Designing an antibody Fv against the nitrite reductase subunit NirD

Our target is NirD, the small subunit of a nitrite reductase from Gammaproteobacteria.

Target sequence: MNSAALHLVAVTTPWQVVCRLTDIAPDTGVCAWHKGEQVALFRLGHSEQVFAISNYDPVGGANVLSRGIVGSIGERLVVASPLYKQHYDLQTGECLEDDSVTLKVWPVRVEQGDILLG

Starting Fv: VH: EVQLVESGGGLVQPGGSLRLSCAASGFSISNKIIHWVRQSPGKGLEWVARIIIRNGNTRYADSVKGRFTISADTSKNTAYLQMNSLRAEDTAIYYCSRFRKERDIKRAYWGQGTLVTVSS VL: DIQMTQSPILLSASVGDRVTITCRASQDIDKLLAWYQQRTNGSPRLLIYSASKLASGVPSRFSGSRSGTDFTLTISSLQPEDEADYYCQQRYSYPFTFGAGTKVEIK

The predicted pose of the binder on its target:
Amino acid sequence: MNSAALHLVAVTTPWQVVCRLTDIAPDTGVCAWHKGEQVALFRLGHSEQVFAISNYDPVGGANVLSRGIVGSIGERLVVASPLYKQHYDLQTGECLEDDSVTLKVWPVRVEQGDILLG
Amino acid sequence: EVQLVESGGGLVQPGGSLRLSCAASGFSISNKIIHWVRQSPGKGLEWVARIIIRNGNTRYADSVKGRFTISADTSKNTAYLQMNSLRAEDTAIYYCSRFRKERDIKRAYWGQGTLVTVSS
Amino acid sequence: DIQMTQSPILLSASVGDRVTITCRASQDIDKLLAWYQQRTNGSPRLLIYSASKLASGVPSRFSGSRSGTDFTLTISSLQPEDEADYYCQQRYSYPFTFGAGTKVEIK
């Protein structure tokens, strides 16, 4: 996987600092602007684990997901939409109730307290 | 209209390999989730794998993890299941399926299945 | 893995009868359960998703319900074309496991 990935010339995007880790209270979300889109960022507990999904809820028709409730269903970390309470997987963008719906998921890193999107 | 067609099944000896195809028509797979599900007389219906094509994320049943690889080629509108190190218990009809919700239609689409027989 | 225990294995009934098939999950799965119909030599067809929501094109005689970890598929008035195998599937956590199936026969 690793060596083969180096021989596949992927289009790399520059990483953009979008906010500080401390801008996100534990187990909450904020909305960031990145590459012309609203991105919902979620912080897991007091950790440096951050997830990035589209802020647009296609079921509810509004940019609201950053205000959703973070939790878990089974082993999947999810956000519940504030509009109709359907659950989106924070790692994959799957909608648990309706797998015909998927969200864009963004690469995200935390470096020296900065949150970067790819 | 909307259709999924599986192909690539056949008879293979234990330890062998096959590649299954799931060709889609009437819709684009590029922002969809495609599942592989198999059915055998002994085990009934068994979920095998899925791919979230938008981001390439994959999941596998433990029984096939490390031996099977799911992939997709959006330019051919086709998903694939590469099956290596095949065992007798992999003998089944393999379906690809897709759950569909458009504004006014909620359904699942399944292909007709392709038979894989692993026998010495 | 979440086990789905489906009953009965075989059900024989007359046209017009009310038919009930049950699935029990080995743990809480919320309402993340689907029901499928499979006719002889056919592929599975989605009937019910999210425990109780009817899929497009499925006759209204089909309904689904939930009580805790017990899920029920009901056919209010059995028709000849309803002769098939029926399966539940949980979609709560991977792997998305199926019940063993219920064969419904017309007498």

Every structure and every effect on binding here is a computed estimate, presumably reasonable but never measured. H: and L: mark the binder's heavy and light chains, numbered sequentially along each, and residues without a prefix belong to the target.

The site is mostly loop, running from Thr92 to Val105 through the acidic Glu94, Glu97, Asp98 and Asp99. Alongside lie Gly74 and the strand residues Ile73 and Arg76. We compare each variant with the incumbent, the best design so far.

(1) We begin with H:p.Ile33Val/H:p.Ile52Val/H:p.Phe99Met, which is predicted to be advantageous. H:Ile33 in CDR-H1 and H:Phe99 in CDR-H3 only pack against the target, whereas their replacements both add backbone hydrogen bonds to Asp99. In CDR-H2, H:Val52 keeps Glu94 but lets go of Thr92. New hydrogen bonds also reach Ser100 and Thr102, while two light-chain packing contacts disappear. Slimmer side chains may let the backbones approach, though we cannot credit any one substitution. This becomes the incumbent.

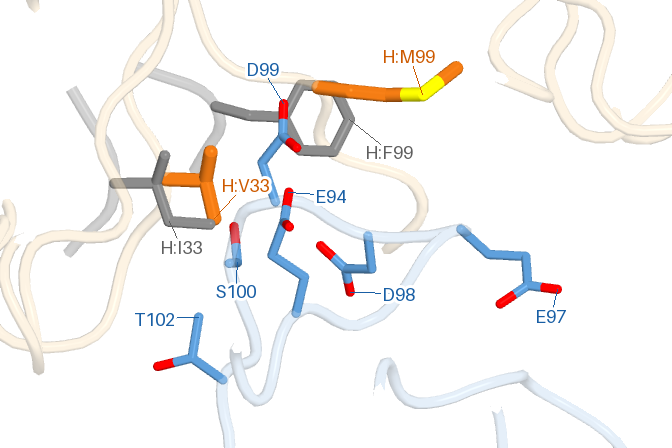
H:p.Phe99Met and H:p.Ile33Val near Asp99, Ser100 and Thr102, with old side chains gray, new ones orange and target residues blue. These views use one predicted model apiece and draw its polar contacts as dashes; a bond that most other predictions lack is treated as absent in the text.

(2) In CDR-L3, L:p.Tyr92Asp is predicted to be severely damaging. The tyrosine lies against Ile73 and Gly74, hydrogen-bonds to the Gly74 backbone, and bonds to Arg76 through its own backbone. With aspartate, no reliable binding arrangement emerges. A short, charged side chain is presumably a poor cover for this nonpolar patch.

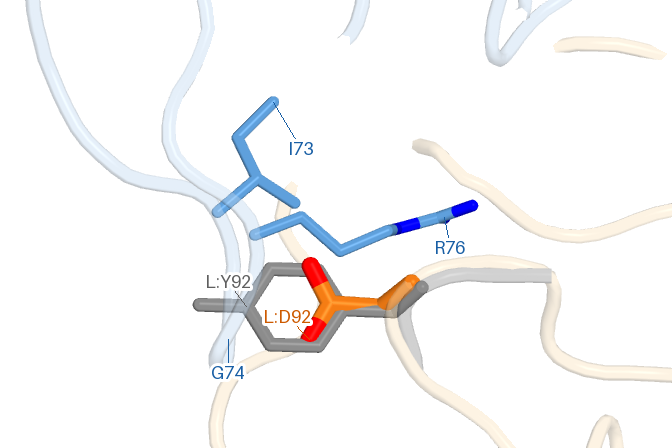
L:p.Tyr92Asp beside Ile73, Gly74 and Arg76, with the variant overlaid on the incumbent's pose.

(3) For H:p.Glu102Asp/L:p.Tyr92Asp, the prediction is severely damaging too. H:Glu102 in CDR-H3 only grazes Asp98 in the incumbent, and the variant cannot be placed with confidence. Since the light-chain substitution does this alone, we learn little about shortening the glutamate.

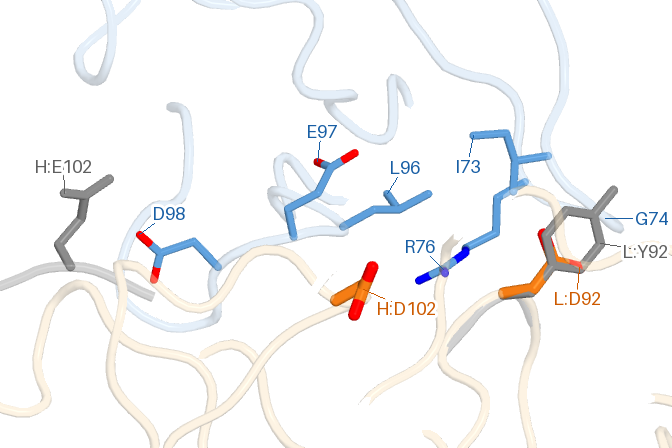
L:p.Tyr92Asp and H:p.Glu102Asp overlaid on the incumbent's pose, with Ile73, Gly74, Arg76 and Asp98.

(4) Next comes H:p.Val33Pro, predicted to be heavily damaging. The valine packs on Asp99 and pairs with it backbone to backbone. The proline instead touches Asp98, and the Fv docks differently. Proline has no amide hydrogen to donate and restricts the backbone, either of which could undo that pairing.

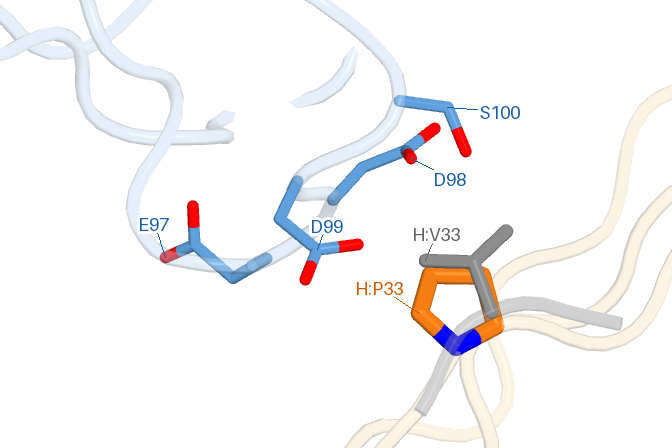
H:p.Val33Pro near Asp98 and Asp99, with the incumbent overlaid on the new pose.

(5) In CDR-H3, H:p.Lys101Leu is predicted to be advantageous. The lysine forms a salt bridge with Asp98 in the starting design, but hardly reaches it in the incumbent. Leucine packs on Glu97 and Asp98 and adds a hydrogen bond from its backbone to Asp98, although L:Phe96 loses its packing on Arg76. Even beside acidic residues, a snug fit apparently outweighs a poorly engaged positive charge. We carry this substitution forward.

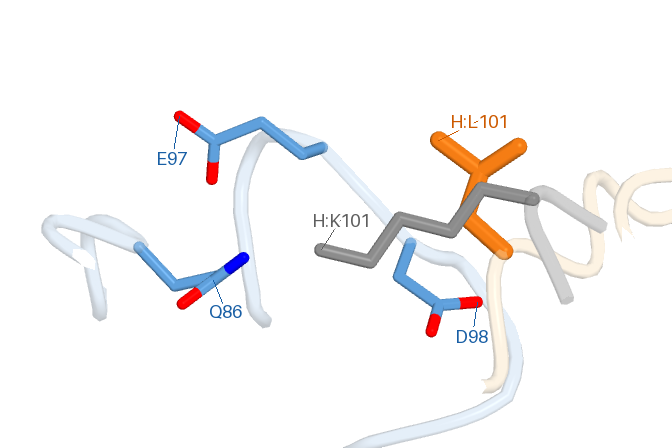
H:p.Lys101Leu with Glu97 and Asp98.

(6) The pair H:p.Arg100Ser/L:p.Phe96Tyr is predicted to be advantageous. H:Arg100 merely brushes Asp98 and Ser100, while the compact H:Ser100 hydrogen-bonds to the target's Ser100. In CDR-L3, the phenylalanine scarcely meets Arg76, but the tyrosine packs against it and gains a hydrogen bond, presumably through its hydroxyl. Either substitution or both could explain the gain, and both enter the incumbent.

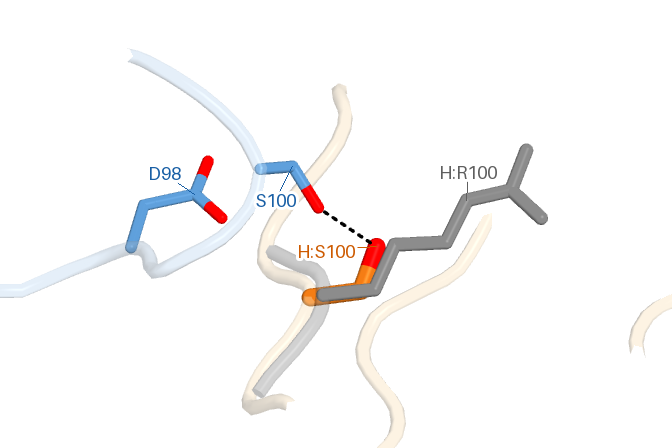
H:p.Arg100Ser with the target's Asp98 and Ser100.

(7) On this background, L:p.Tyr92Asp is again predicted to be severely damaging. The tyrosine's contacts with Ile73, Gly74 and Arg76 give way to a complex with no dependable pose. The interactions gained elsewhere do not appear to compensate.

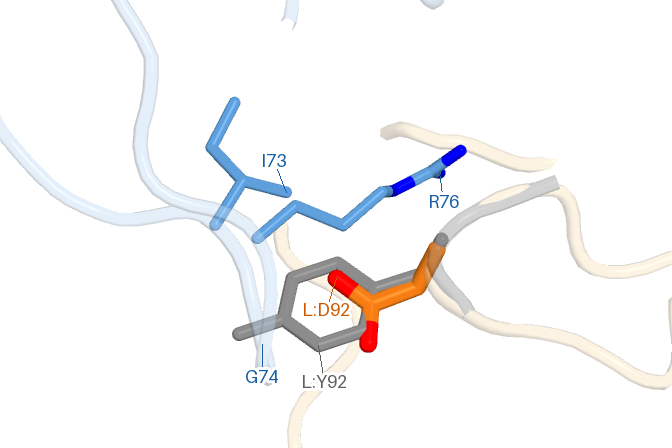
L:p.Tyr92Asp by Ile73, Gly74 and Arg76, superposed on the incumbent's pose.

(8) With H:p.Lys32Thr/H:p.Val33His/H:p.Arg54Asn, the predicted effect is damaging. H:His33 keeps the backbone pairing with Asp99, adds hydrogen bonds to Asp99, Val101 and Thr102, and packs on Glu94 and Cys95. But H:Thr32 loses the lysine's packing on Ser100. In CDR-H2, H:Asn54 only rests against Thr102, where the arginine hydrogen-bonds to it and reaches Leu103. L:Tyr94 also loses its packing on Glu94. A richly connected histidine thus does not guarantee a better design, though we cannot isolate the cause.

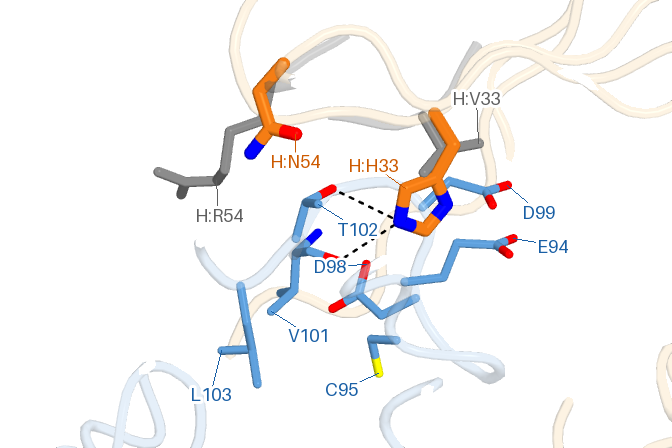
H:p.Val33His and H:p.Arg54Asn among Glu94, Cys95, Asp99, Val101, Thr102 and Leu103.

(9) Within CDR-H3, H:p.Met99Ala/H:p.Lys106Leu is predicted to be strongly damaging. Alanine gives up the methionine's packing and backbone hydrogen bonds with Asp99, and H:Arg98, H:Leu101 and L:Leu32 each lose a contact. Position 106 engages little with either side chain. Too little bulk at H:99 is the likelier explanation, but removing a positive charge near an acidic loop may contribute.

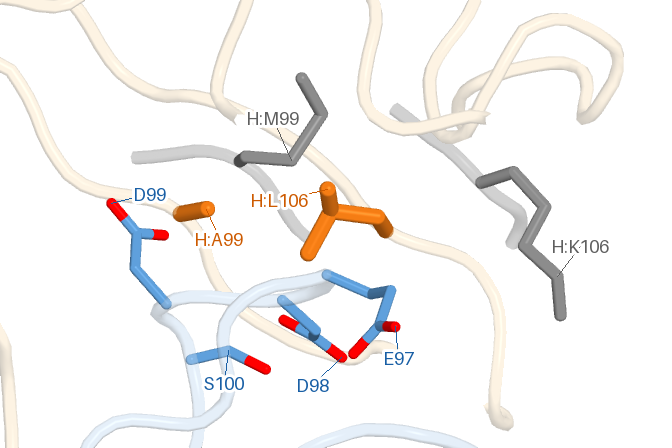
H:p.Met99Ala and H:p.Lys106Leu near Asp98, Asp99 and Ser100.

(10) In CDR-H1, H:p.Asn31Phe is predicted to be tolerated, with essentially no change. Asparagine bonds to Thr102 through its backbone, and phenylalanine retains this and adds a backbone-to-backbone bond. The ring finds no packing partner, which may be why the side chain matters little. We keep the incumbent.

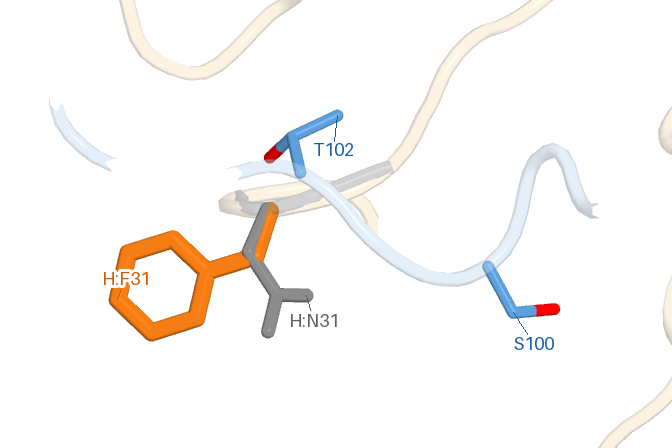
H:p.Asn31Phe next to Ser100 and Thr102.

(11) Turning to CDR-H2, we find H:p.Arg50Tyr predicted to be severely damaging. The arginine forms a salt bridge with Glu94. The tyrosine makes no lasting contact, and the Fv adopts another pose. This charge pair probably helps to orient the whole binder.

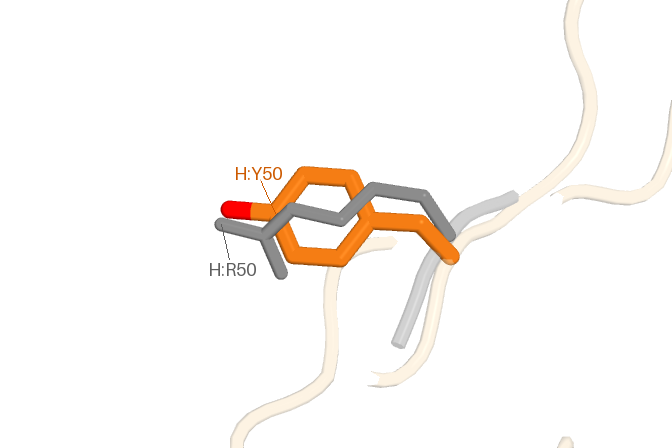
H:p.Arg50Tyr with the incumbent overlaid on the new pose and no target residue near enough to draw.

(12) The substitution L:p.Tyr92Gln is predicted to be heavily damaging. Glutamine still touches Ile73, but the tyrosine's contacts with Gly74 and Arg76 vanish, as does the packing of L:Tyr96 on Arg76. Because glutamine is neutral, charge alone seems unable to explain the sensitivity of this position. Both replacements lack the broad aromatic ring.

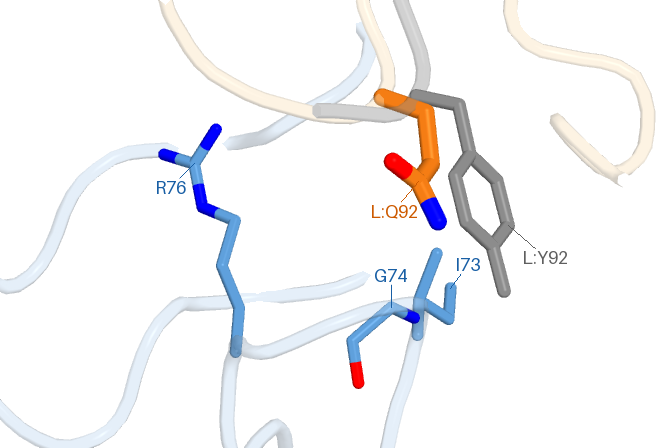
L:p.Tyr92Gln facing Ile73, Gly74 and Arg76.

(13) For H:p.Lys32Tyr/H:p.Met99Phe, the prediction is damaging. Both new residues keep their predecessors' contacts, H:Tyr32 with Ser100 and H:Phe99 with Asp99, so those backbone bonds do not require methionine. The losses fall on neighbours: H:Arg98 releases Asp99, and both it and H:Ser100 lose their hydrogen bonds to the target's Ser100. One or both rings may crowd the loop.

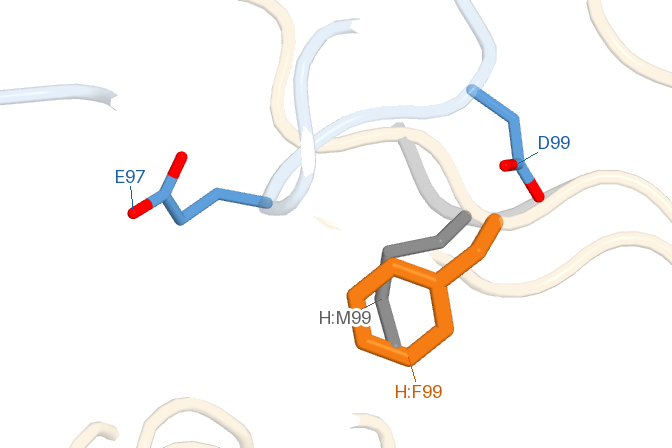
H:p.Met99Phe with Glu97 and Asp99.

(14) In CDR-L1, L:p.Leu32Lys is predicted to be strongly damaging. Leucine packs between Ile73 and Glu97, whereas lysine just skims Thr102 in a shifted pose. H:Val52, H:Met99 and L:Tyr94 all lose packing. Although Glu97 might seem to invite a positive charge, this spot appears to prefer a nonpolar side chain.

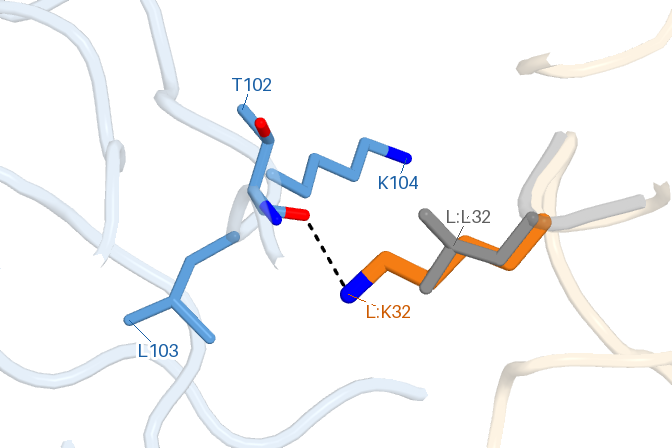
L:p.Leu32Lys near Thr102, Leu103 and Lys104, with the incumbent overlaid on the new pose.

(15) The combination H:p.Asn31Trp/H:p.Arg98Tyr/L:p.Leu32Asp is predicted to be damaging. H:Trp31 preserves the backbone bond to Thr102. H:Tyr98 packs on Asp99 and Ser100 but lacks the arginine's hydrogen bond, and L:Asp32 abandons Ile73 and Glu97. H:Lys106 gains a bond to the Glu97 backbone, while H:Arg54 and H:Ser100 each lose a hydrogen bond and H:Met99 loses its packing. The result fits a nonpolar preference at L:32, but the blame may be shared.

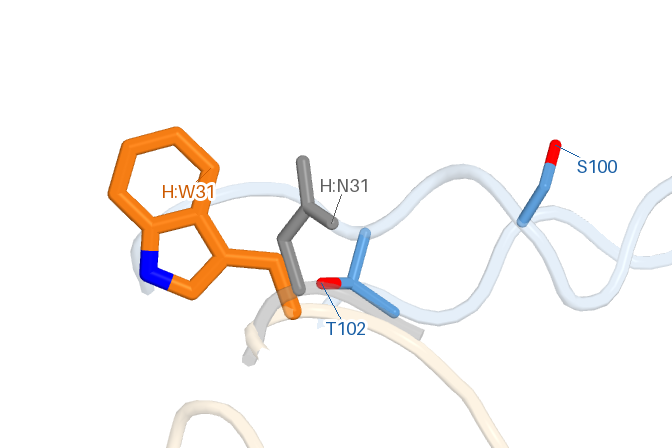
H:p.Asn31Trp beside Ser100 and Thr102.

Our best design is therefore variant 6, carrying H:p.Ile33Val/H:p.Ile52Val/H:p.Phe99Met/H:p.Arg100Ser/H:p.Lys101Leu/L:p.Phe96Tyr. It is predicted to be highly advantageous over the start, with a confidently modelled interface.

Final Fv: VH: EVQLVESGGGLVQPGGSLRLSCAASGFSISNKVIHWVRQSPGKGLEWVARIVIRNGNTRYADSVKGRFTISADTSKNTAYLQMNSLRAEDTAIYYCSRMSLERDIKRAYWGQGTLVTVSS VL: DIQMTQSPILLSASVGDRVTITCRASQDIDKLLAWYQQRTNGSPRLLIYSASKLASGVPSRFSGSRSGTDFTLTISSLQPEDEADYYCQQRYSYPYTFGAGTKVEIK

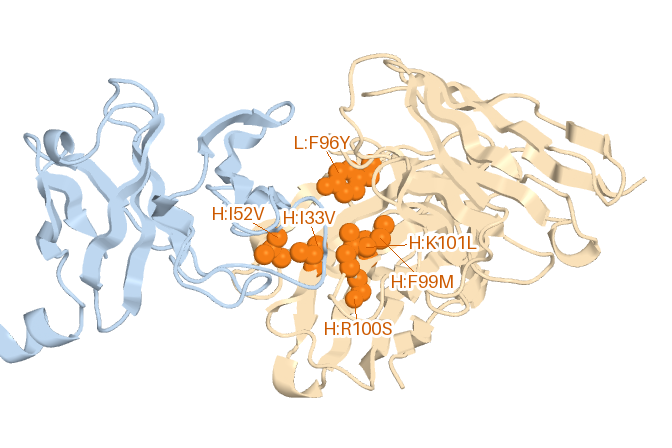
The final complex, with the target pale blue, the binder pale orange and side chains that differ from the start as orange spheres.

So what does NirD want from a binder? The predictions favor a close fit along the loop from Glu97 to Thr102, with backbone hydrogen bonds centred on Asp99. They favor leucine at H:101 and, as parts of combined changes, valines at H:33 and H:52, a flexible methionine at H:99 and hydroxyls at H:100 and L:96. They also favor keeping H:Arg50 against Glu94, aromatic L:Tyr92 over Ile73 and Gly74, and nonpolar L:Leu32 between Ile73 and Glu97. H:Arg54 and H:Arg98 look worth retaining, on less direct evidence, while H:31 has room for a ring.

The predictions argue against proline at H:33, aspartate or glutamine at L:92, charge at L:32, and probably a tiny side chain at H:99. Acidic as this site is, positive charge seems most useful where it holds a definite partner.